# Editing a nanobody against ketopantoate hydroxymethyltransferase

The nanobody covers a surface of β-strands and adjoining loops on ketopantoate hydroxymethyltransferase from Paenibacillus. Valine, leucine, isoleucine and methionine side chains lie there among polar and charged ones, and one strand offers its backbone for hydrogen bonding. All structures and effects on binding described here are computed, not measured.

Target sequence: MDQEILNDLALHLNSRITKVVLNGVYEITDFIVKEVTASTVVLNFLIPADDVSLVTLIEVKGDNLRISSKPVNVPITSDNLMLETFDITEVTN

Starting nanobody: EVQLVESGGGLVQPGGSLRLSCAASGFTISNYAMSWVRQAPGKGLEWIGTIMTSGWILYNPSLKSLVTISRDNSKNTLYLQMNSLRAEDTATYYCAAGPGWHNWALWGSGAYWGQGTTVTVSS

In silico complex, binder last:
Amino acid sequence: MDQEILNDLALHLNSRITKVVLNGVYEITDFIVKEVTASTVVLNFLIPADDVSLVTLIEVKGDNLRISSKPVNVPITSDNLMLETFDITEVTN
Amino acid sequence: EVQLVESGGGLVQPGGSLRLSCAASGFTISNYAMSWVRQAPGKGLEWIGTIMTSGWILYNPSLKSLVTISRDNSKNTLYLQMNSLRAEDTATYYCAAGPGWHNWALWGSGAYWGQGTTVTVSS
């Protein structure tokens, strides 16, 4: 699969992402970085310690769309600068 | 004891270049995702880029043309080359070590970072 089409798929995925949701309730829509590099979607965002003290679930979502959902156990004692990536690759055997 | 020590900062003229170093001790940098992060006076943290354990490098797109990240595993040292520096690149620059799997903190829970080295871009 050509790198151009992998890039197009990543661009489409990025266009569907609108927010990160913590613990099912806390929404982050202000991304520091939300970009595509080659075939990778890169999300950089801040979890503010003033608003969240423990993260047990991180979801990446679009409009009526769950893109990823990850159970975690992350105490937030100071602001956390986060990096999330989605890499579009061709699987070969 | 885990330590990260940044060095190479200083005063530089606009348009100049500077290479920052981050010497690591107490762990092997090739086993971690290594990142550069900066903070300008009165501003929030800004991700610069990350070299993954595989050697693959991700950059903040707004800085990609100005910076190059590399590592020397034999010296356990991470580098940041900065070119065409501007007054807005004035900041304290930090290196950080993180676990390198998906969805991790570059700064905060589970990360290690150094004391920083200060770069001032002024004529």
């Amino acid at each position: 699969m050509d790198q151009e089409i992998l890039n197009d798929l990543a661009l489409h995925l990025n266009s569907r992402i609108t927010k990160v949701v913590l613990n099912g309730v806390y929404e982050i829509t202000d991304f520091i970085v939300k970009e595509v590099t080659a075939s990778t979607v890169v999300l950089n965002f801040l979890i503010p310690a003033d608003d969240v003290s423990l993260v047990t679930l991180i979801e990446v979502k679009g409009d009526n769309l769950r893109i990823s959902s990850k159970p975690v156990n992350v105490p937030i004692t100071s602001d956390n600068l986060m990096l999330e990536t989605f890499d579009i690759t061709e699987v070969t055997n | 004891e885990v330590q990260l020590v940044e060095s190479g900062g200083g005063l530089v003229q606009p348009g100049g270049s500077l290479r920052l170093s981050c010497a690591a001790s107490g762990f092997t940098i090739s086993n971690y995702a290594m990142s550069w992060v900066r903070q300008a006076p009165g501003k929030g943290l800004e991700w610069i880029g990350t070299i993954m354990t595989s050697g693959w490098i991700l950059y903040n797109p707004s800085l990609k043309s100005l910076v190059t990240i590399s590592r020397d595993n034999s010296k356990n040292t991470l580098y940041l080359q900065m070119n065409s520096l501007r007054a807005e690149d004035t900041a304290t620059y930090y290196c950080a070590a993180g676990p390198g799997w998906h969805n991790w903190a570059l700064w905060g829970s589970g990360a290690y970072w150094g004391q920083g080295t200060t770069v001032t871009v002024s004529s």

Residues are numbered sequentially along each chain, not by an antibody scheme. In the starting model, the binder's CDR3 loop runs alongside that strand: W104 pairs its backbone with target L83, and L106 and W107 pair theirs with target L81. From the binder's framework, V37 rests on target L81, W47 covers target V33, V42, N44 and L83, and P61 meets target V33 and E35. Each variant is made from, and compared with, the best design so far, called the parent.

1. The CDR3 edit N103->W is disfavored by the calculation. In the parent, the asparagine lies against target E84 and hydrogen-bonds to it through both side chain and backbone. The variant has no reliably modelled binding position, so its contacts cannot be read. Tryptophan may be too bulky for this site, and it gives up the asparagine's amide.

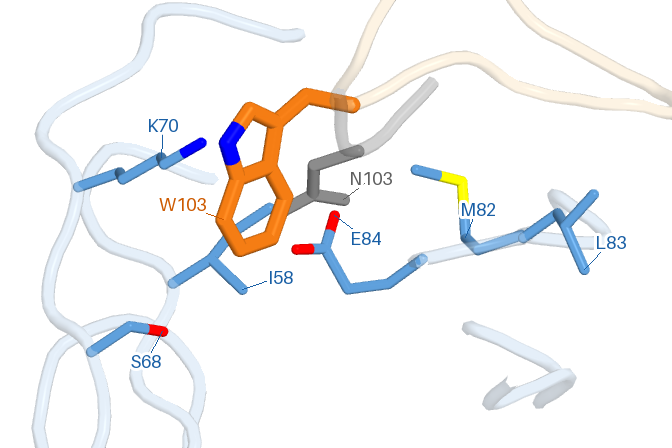
N103->W near target I58, K70, M82 and E84, with the old side chain in gray, the new one in orange and target residues in blue. Here and below, any dashes link polar atoms that lie close in one sampled model; a bond that most other predictions lack is treated as absent in the text.

2. L58->Q, in CDR2, is predicted to impair binding. The binder's leucine only grazes target V42 and T85, yet with glutamine the placement of the nanobody becomes uncertain. A polar amide is plausibly a poor substitute for a hydrocarbon side chain beside a valine, even where contact is light.

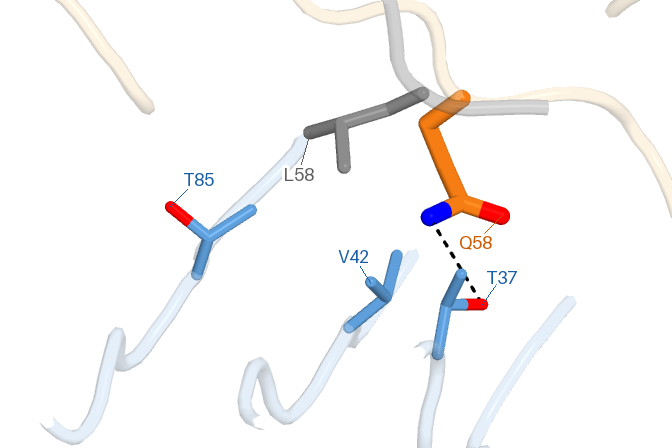
L58->Q with target T37, V42 and T85.

3. Together, Y59->R in CDR2 and A105->G in CDR3 are strongly disfavored. Binder Y59 has no consistent contact with the target, while A105 brushes target N80, L81 and M82. The variant yields no dependable complex. Glycine could loosen the part of CDR3 that pairs with the target, or arginine could disturb CDR2, and the two effects cannot be separated.

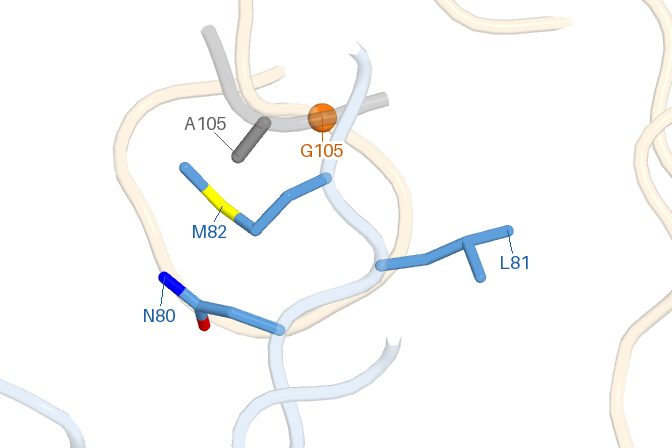
A105->G laid onto the parent's pose, with target N80, L81 and M82.

4. W104->P, in CDR3, is predicted to impair binding severely. The tryptophan rests against target L83, and their backbones are hydrogen-bonded. Proline has no backbone NH to donate and restricts the shape of the chain, so it probably disrupts this pairing, although the variant's model is too uncertain to show it.

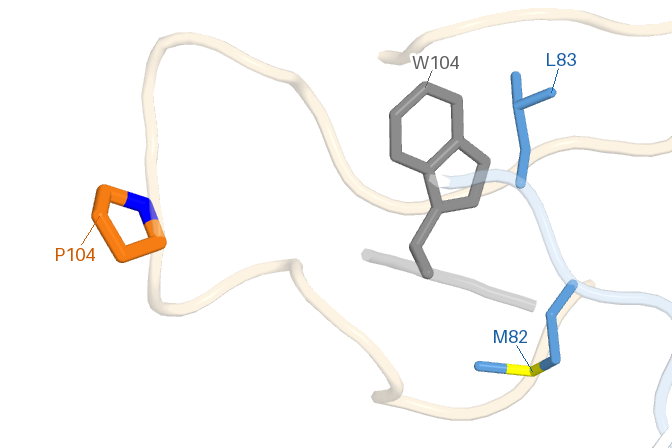
W104->P overlaid on the parent's pose, beside target M82 and L83.

5. The calculation disfavors A105->D in CDR3. The alanine sits between binder residues that pair with the target strand, lightly touching target N80, L81 and M82. No trustworthy arrangement emerges with aspartate. A likely cost is the partial removal of water from a carboxylate held close to nonpolar side chains.

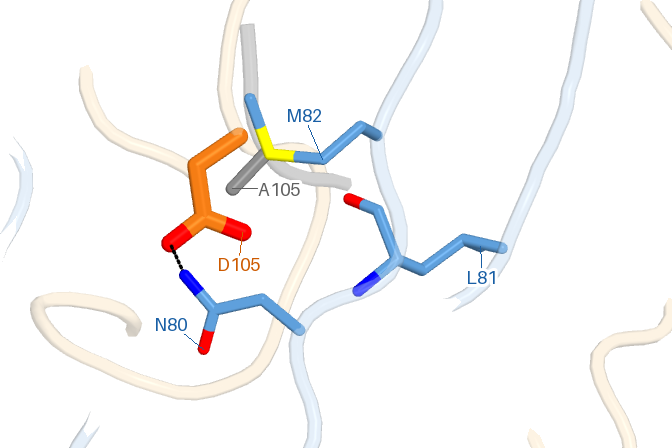
A105->D with target N80, L81 and M82.

6. N103->L, in CDR3, is predicted to improve binding greatly. The asparagine's hydrogen bonds to target E84 disappear, but leucine still lies against E84 and also reaches target I58, K70 and M82. Elsewhere, binder T50 comes to rest on target L83. The site appears to reward nonpolar packing, since even lysine and glutamate have hydrocarbon stems that can line a pocket alongside isoleucine and methionine. Given the tryptophan result, size and shape seem to matter too. This variant becomes the parent.

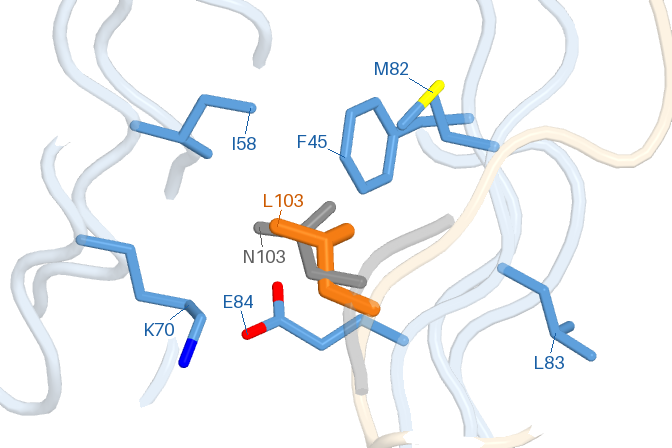
N103->L among target F45, I58, K70, M82, L83 and E84.

7. At the same position, L103->K is strongly disfavored by the calculation. The leucine is nestled among target I58, K70, M82 and E84, whereas the lysine variant cannot be placed with confidence. A salt bridge to E84 is conceivable, but the new charge would also sit near target K70 and nonpolar side chains, which probably costs more.

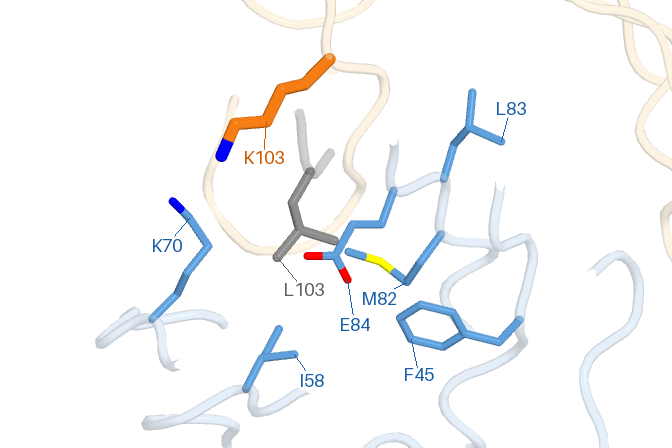
L103->K laid onto the parent's pose, with target I58, K70, M82 and E84.

8. Combining L58->N in CDR2 with S109->D in CDR3 brings a large predicted loss of binding. In this parent, binder L58 lies against target T37 and V42, and asparagine keeps only the V42 contact. Binder S109 hydrogen-bonds to the backbone of target P75. Aspartate gives up that bond, settles against target P75, I76 and T77, and bonds to the side chain and backbone of T77, while its own backbone still bonds to target N80. Added hydrogen bonds therefore do not guarantee a gain. Lost leucine packing, a partly buried charge or both may be responsible.

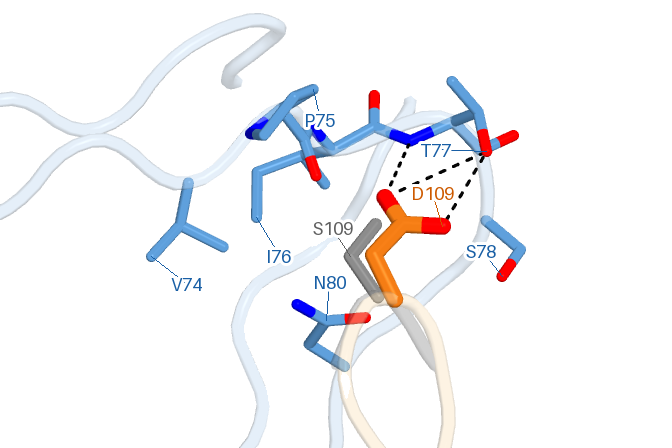
S109->D beside target P75, I76, T77 and N80.

9. On its own, L58->G in CDR2 is strongly disfavored. Removing the side chain removes its packing against target T37 and V42. Binder W56 now touches target V42, evidently without making up the difference. Together with the glutamine result, this suggests that the patch needs a nonpolar side chain to cover it, though glycine may also make CDR2 more flexible.

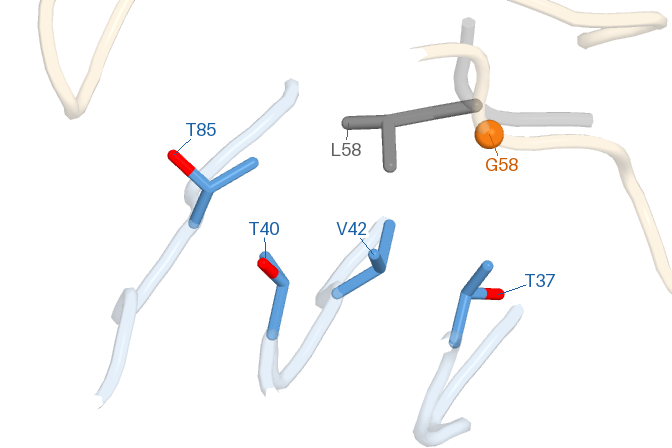
L58->G with target T37, T40, V42 and T85.

10. The CDR3 pair A105->R and W107->F is predicted to impair binding greatly. In the parent, A105 sits against target M82 and W107 pairs its backbone with target L81. The variant's interface is too uncertain to interpret. A long, charged arginine may fit badly where a methyl group sufficed, but the smaller ring at 107 could contribute as well.

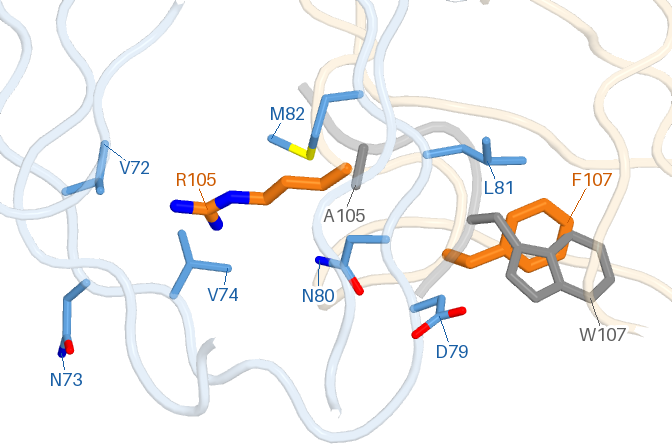
A105->R and W107->F with target V72, V74, D79, N80, L81 and M82.

11. The calculation favors W101->G in CDR3. The tryptophan makes no lasting contact with the target, and glycine only skims target T85. The clearer changes are elsewhere: binder H102 gains a hydrogen bond to target T85 and binder S109 gains one to target N80, while binder T50 leaves target L83. A small, flexible residue here may let the rest of the loop settle more comfortably along the strand. The edit joins N103->L in the new parent.

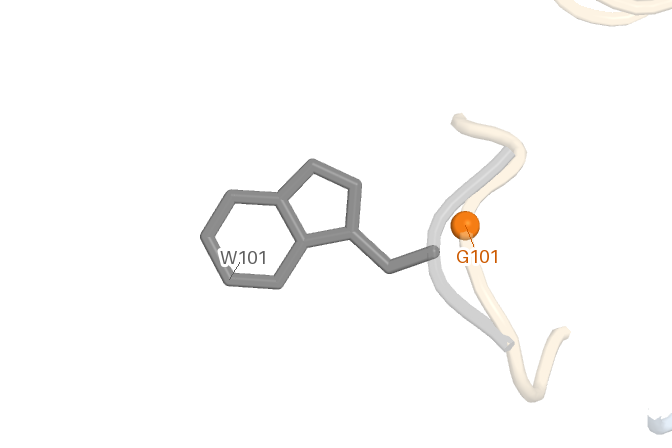
W101->G, with no target residue near enough to be drawn.

12. W104->V, in CDR3, is predicted to impair binding. Valine suits a strand and keeps the backbone hydrogen bond with target L83, but it loses the tryptophan's packing on that residue. Binder L103 also loses contact with target I58, and binder S109 loses its newly gained bond to target N80, although binder L106 now touches target M82. The large ring seems to supply something that backbone pairing alone does not.

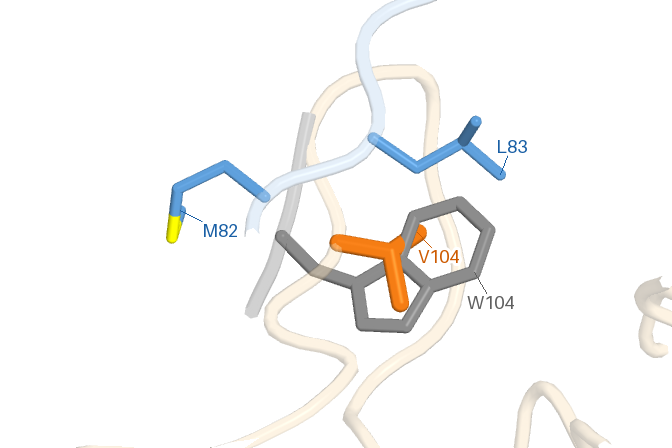
W104->V beside target M82 and L83.

13. Further along CDR3, W107->V is disfavored by the calculation. Valine preserves the backbone hydrogen bond with target L81 and even adds packing against it, so the contacts do not explain the result. Tryptophan might help to support the loop's own shape.

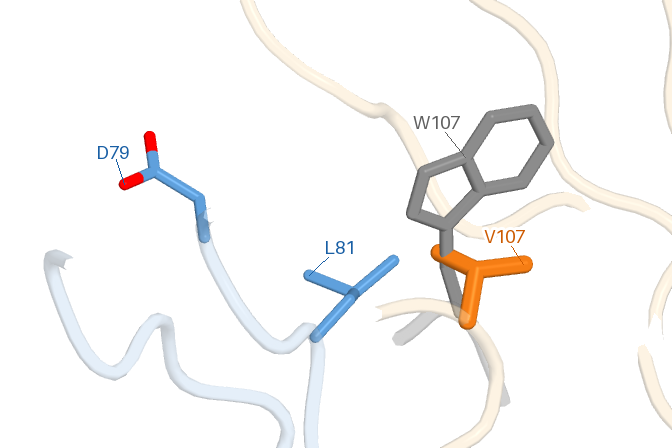
W107->V with target D79 and L81.

14. With I57->V in CDR2 and L103->P in CDR3, predicted binding is greatly impaired. Binder I57 does not consistently touch the target, whereas L103 fits against target I58, M82 and E84. No reliable complex is obtained for the variant. Proline next to the paired stretch of backbone is the likelier cause, but this variant does not isolate it.

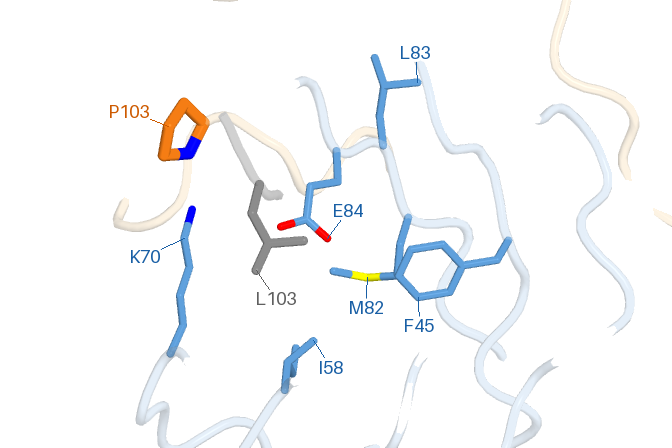
L103->P overlaid on the parent's pose, with target I58, K70, M82 and E84.

15. W104->P, now made in a parent carrying L103 and G101, is strongly disfavored. The tryptophan still provides packing and backbone pairing with target L83, and the proline variant again has no well-defined binding position. The gains at neighboring positions apparently cannot offset a proline in this part of CDR3.

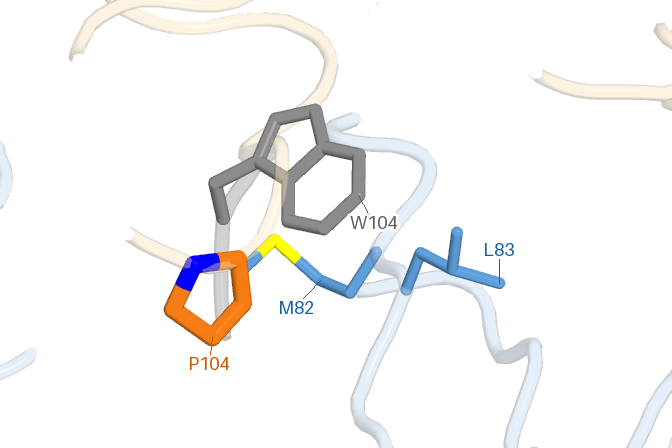
W104->P laid onto the current parent's pose, with target M82 and L83.

16. The calculation strongly disfavors the adjacent CDR3 edits G108->S and S109->L. Binder G108 lightly touches target S78, D79 and N80, while S109 hydrogen-bonds to target N80 and the backbone of target P75. The variant's contacts are unresolved. Leucine cannot replace the bonds of a hydroxyl, and serine at 108 may hinder a turn that glycine allows, so either edit could be at fault.

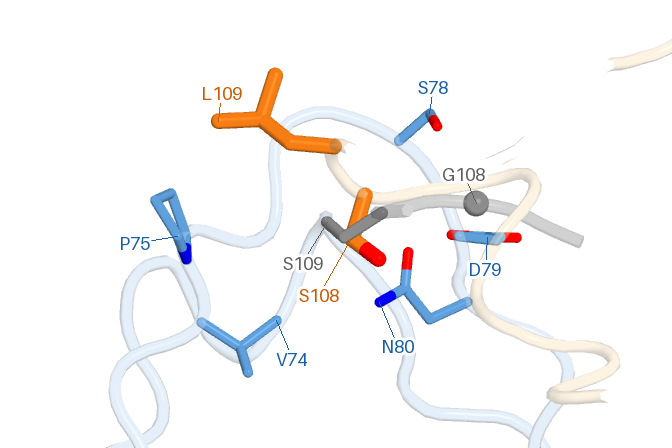
G108->S and S109->L laid onto the parent's pose, with target P75, S78, D79 and N80.

17. In CDR2, M52->F together with W56->N is predicted to improve binding. The methionine has no stable target contact, and phenylalanine just reaches target L83. The tryptophan grazes target T37, and asparagine has no persistent contact. Binder L103 also regains its packing against target K70. These small changes explain little, and the benefit may come indirectly, from how the loops sit together. Neither edit can be credited alone, and both pass into the new parent.

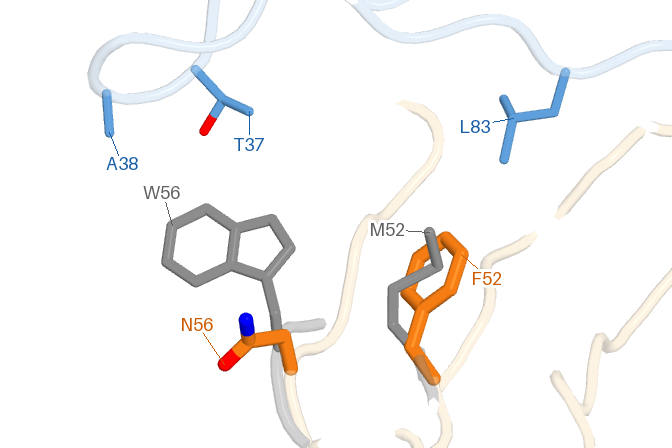
M52->F and W56->N with target T37, A38 and L83.

18. As a single edit, L103->P in CDR3 is strongly disfavored. Proline keeps contact with target I58 and E84 and exchanges target K70 for M82. Next door, binder H102 loses its backbone pairing with target T85 and bonds through its backbone to target K70 instead, while binder L58 gains contact with target T37. Since proline still occupies the site, the penalty plausibly comes from distorting the backbone beside it.

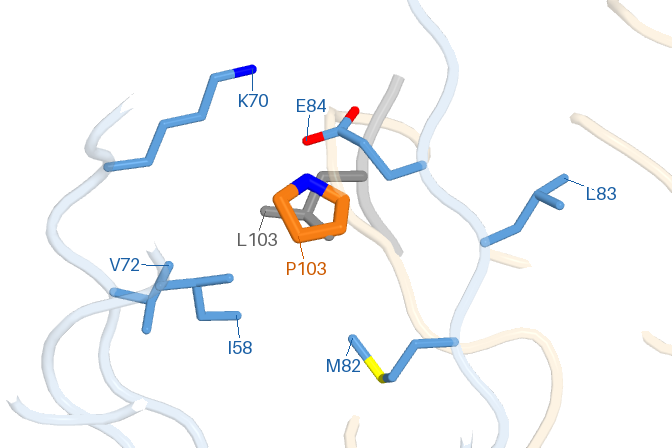
L103->P among target I58, K70, V72, M82, L83 and E84.

The best design overall is variant 17, which carries M52->F, W56->N, W101->G and N103->L. It is predicted to bind far better than the starting nanobody, and its interface is modelled with confidence.

Final nanobody: EVQLVESGGGLVQPGGSLRLSCAASGFTISNYAMSWVRQAPGKGLEWIGTIFTSGNILYNPSLKSLVTISRDNSKNTLYLQMNSLRAEDTATYYCAAGPGGHLWALWGSGAYWGQGTTVTVSS

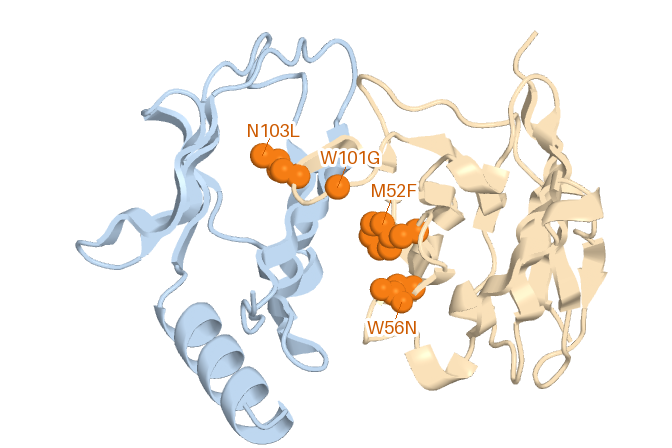
The whole final complex, with the target in pale blue, the binder in pale orange and side chains that differ from the start as orange spheres.

Against this target, the predictions favor a CDR3 that lies along the strand from target L81 to T85, pairing through the backbones of binder H102, W104, L106 and W107. Within that stretch they favor a medium-sized nonpolar side chain at 103, where leucine meets target I58, K70 and E84. They also prefer tryptophan to valine at 104 and 107, and a small alanine at 105 against target M82. On either side, glycine is favored over tryptophan at binder 101, and the best design retains G108 and a serine at 109 that bonds to the target loop.

Beside the strand, the modelled interface rests on nonpolar cover. Binder L58 lies over target V42, accompanied by framework V37, W47 and P61, which are not varied here. Binder F52 and N56 are favored as a pair. The predictions argue against proline at binder 103 or 104, lysine or tryptophan at 103, aspartate at 105, and a polar or absent side chain at 58. Overall, they favor undisturbed backbone pairing with closely fitting nonpolar side chains around it.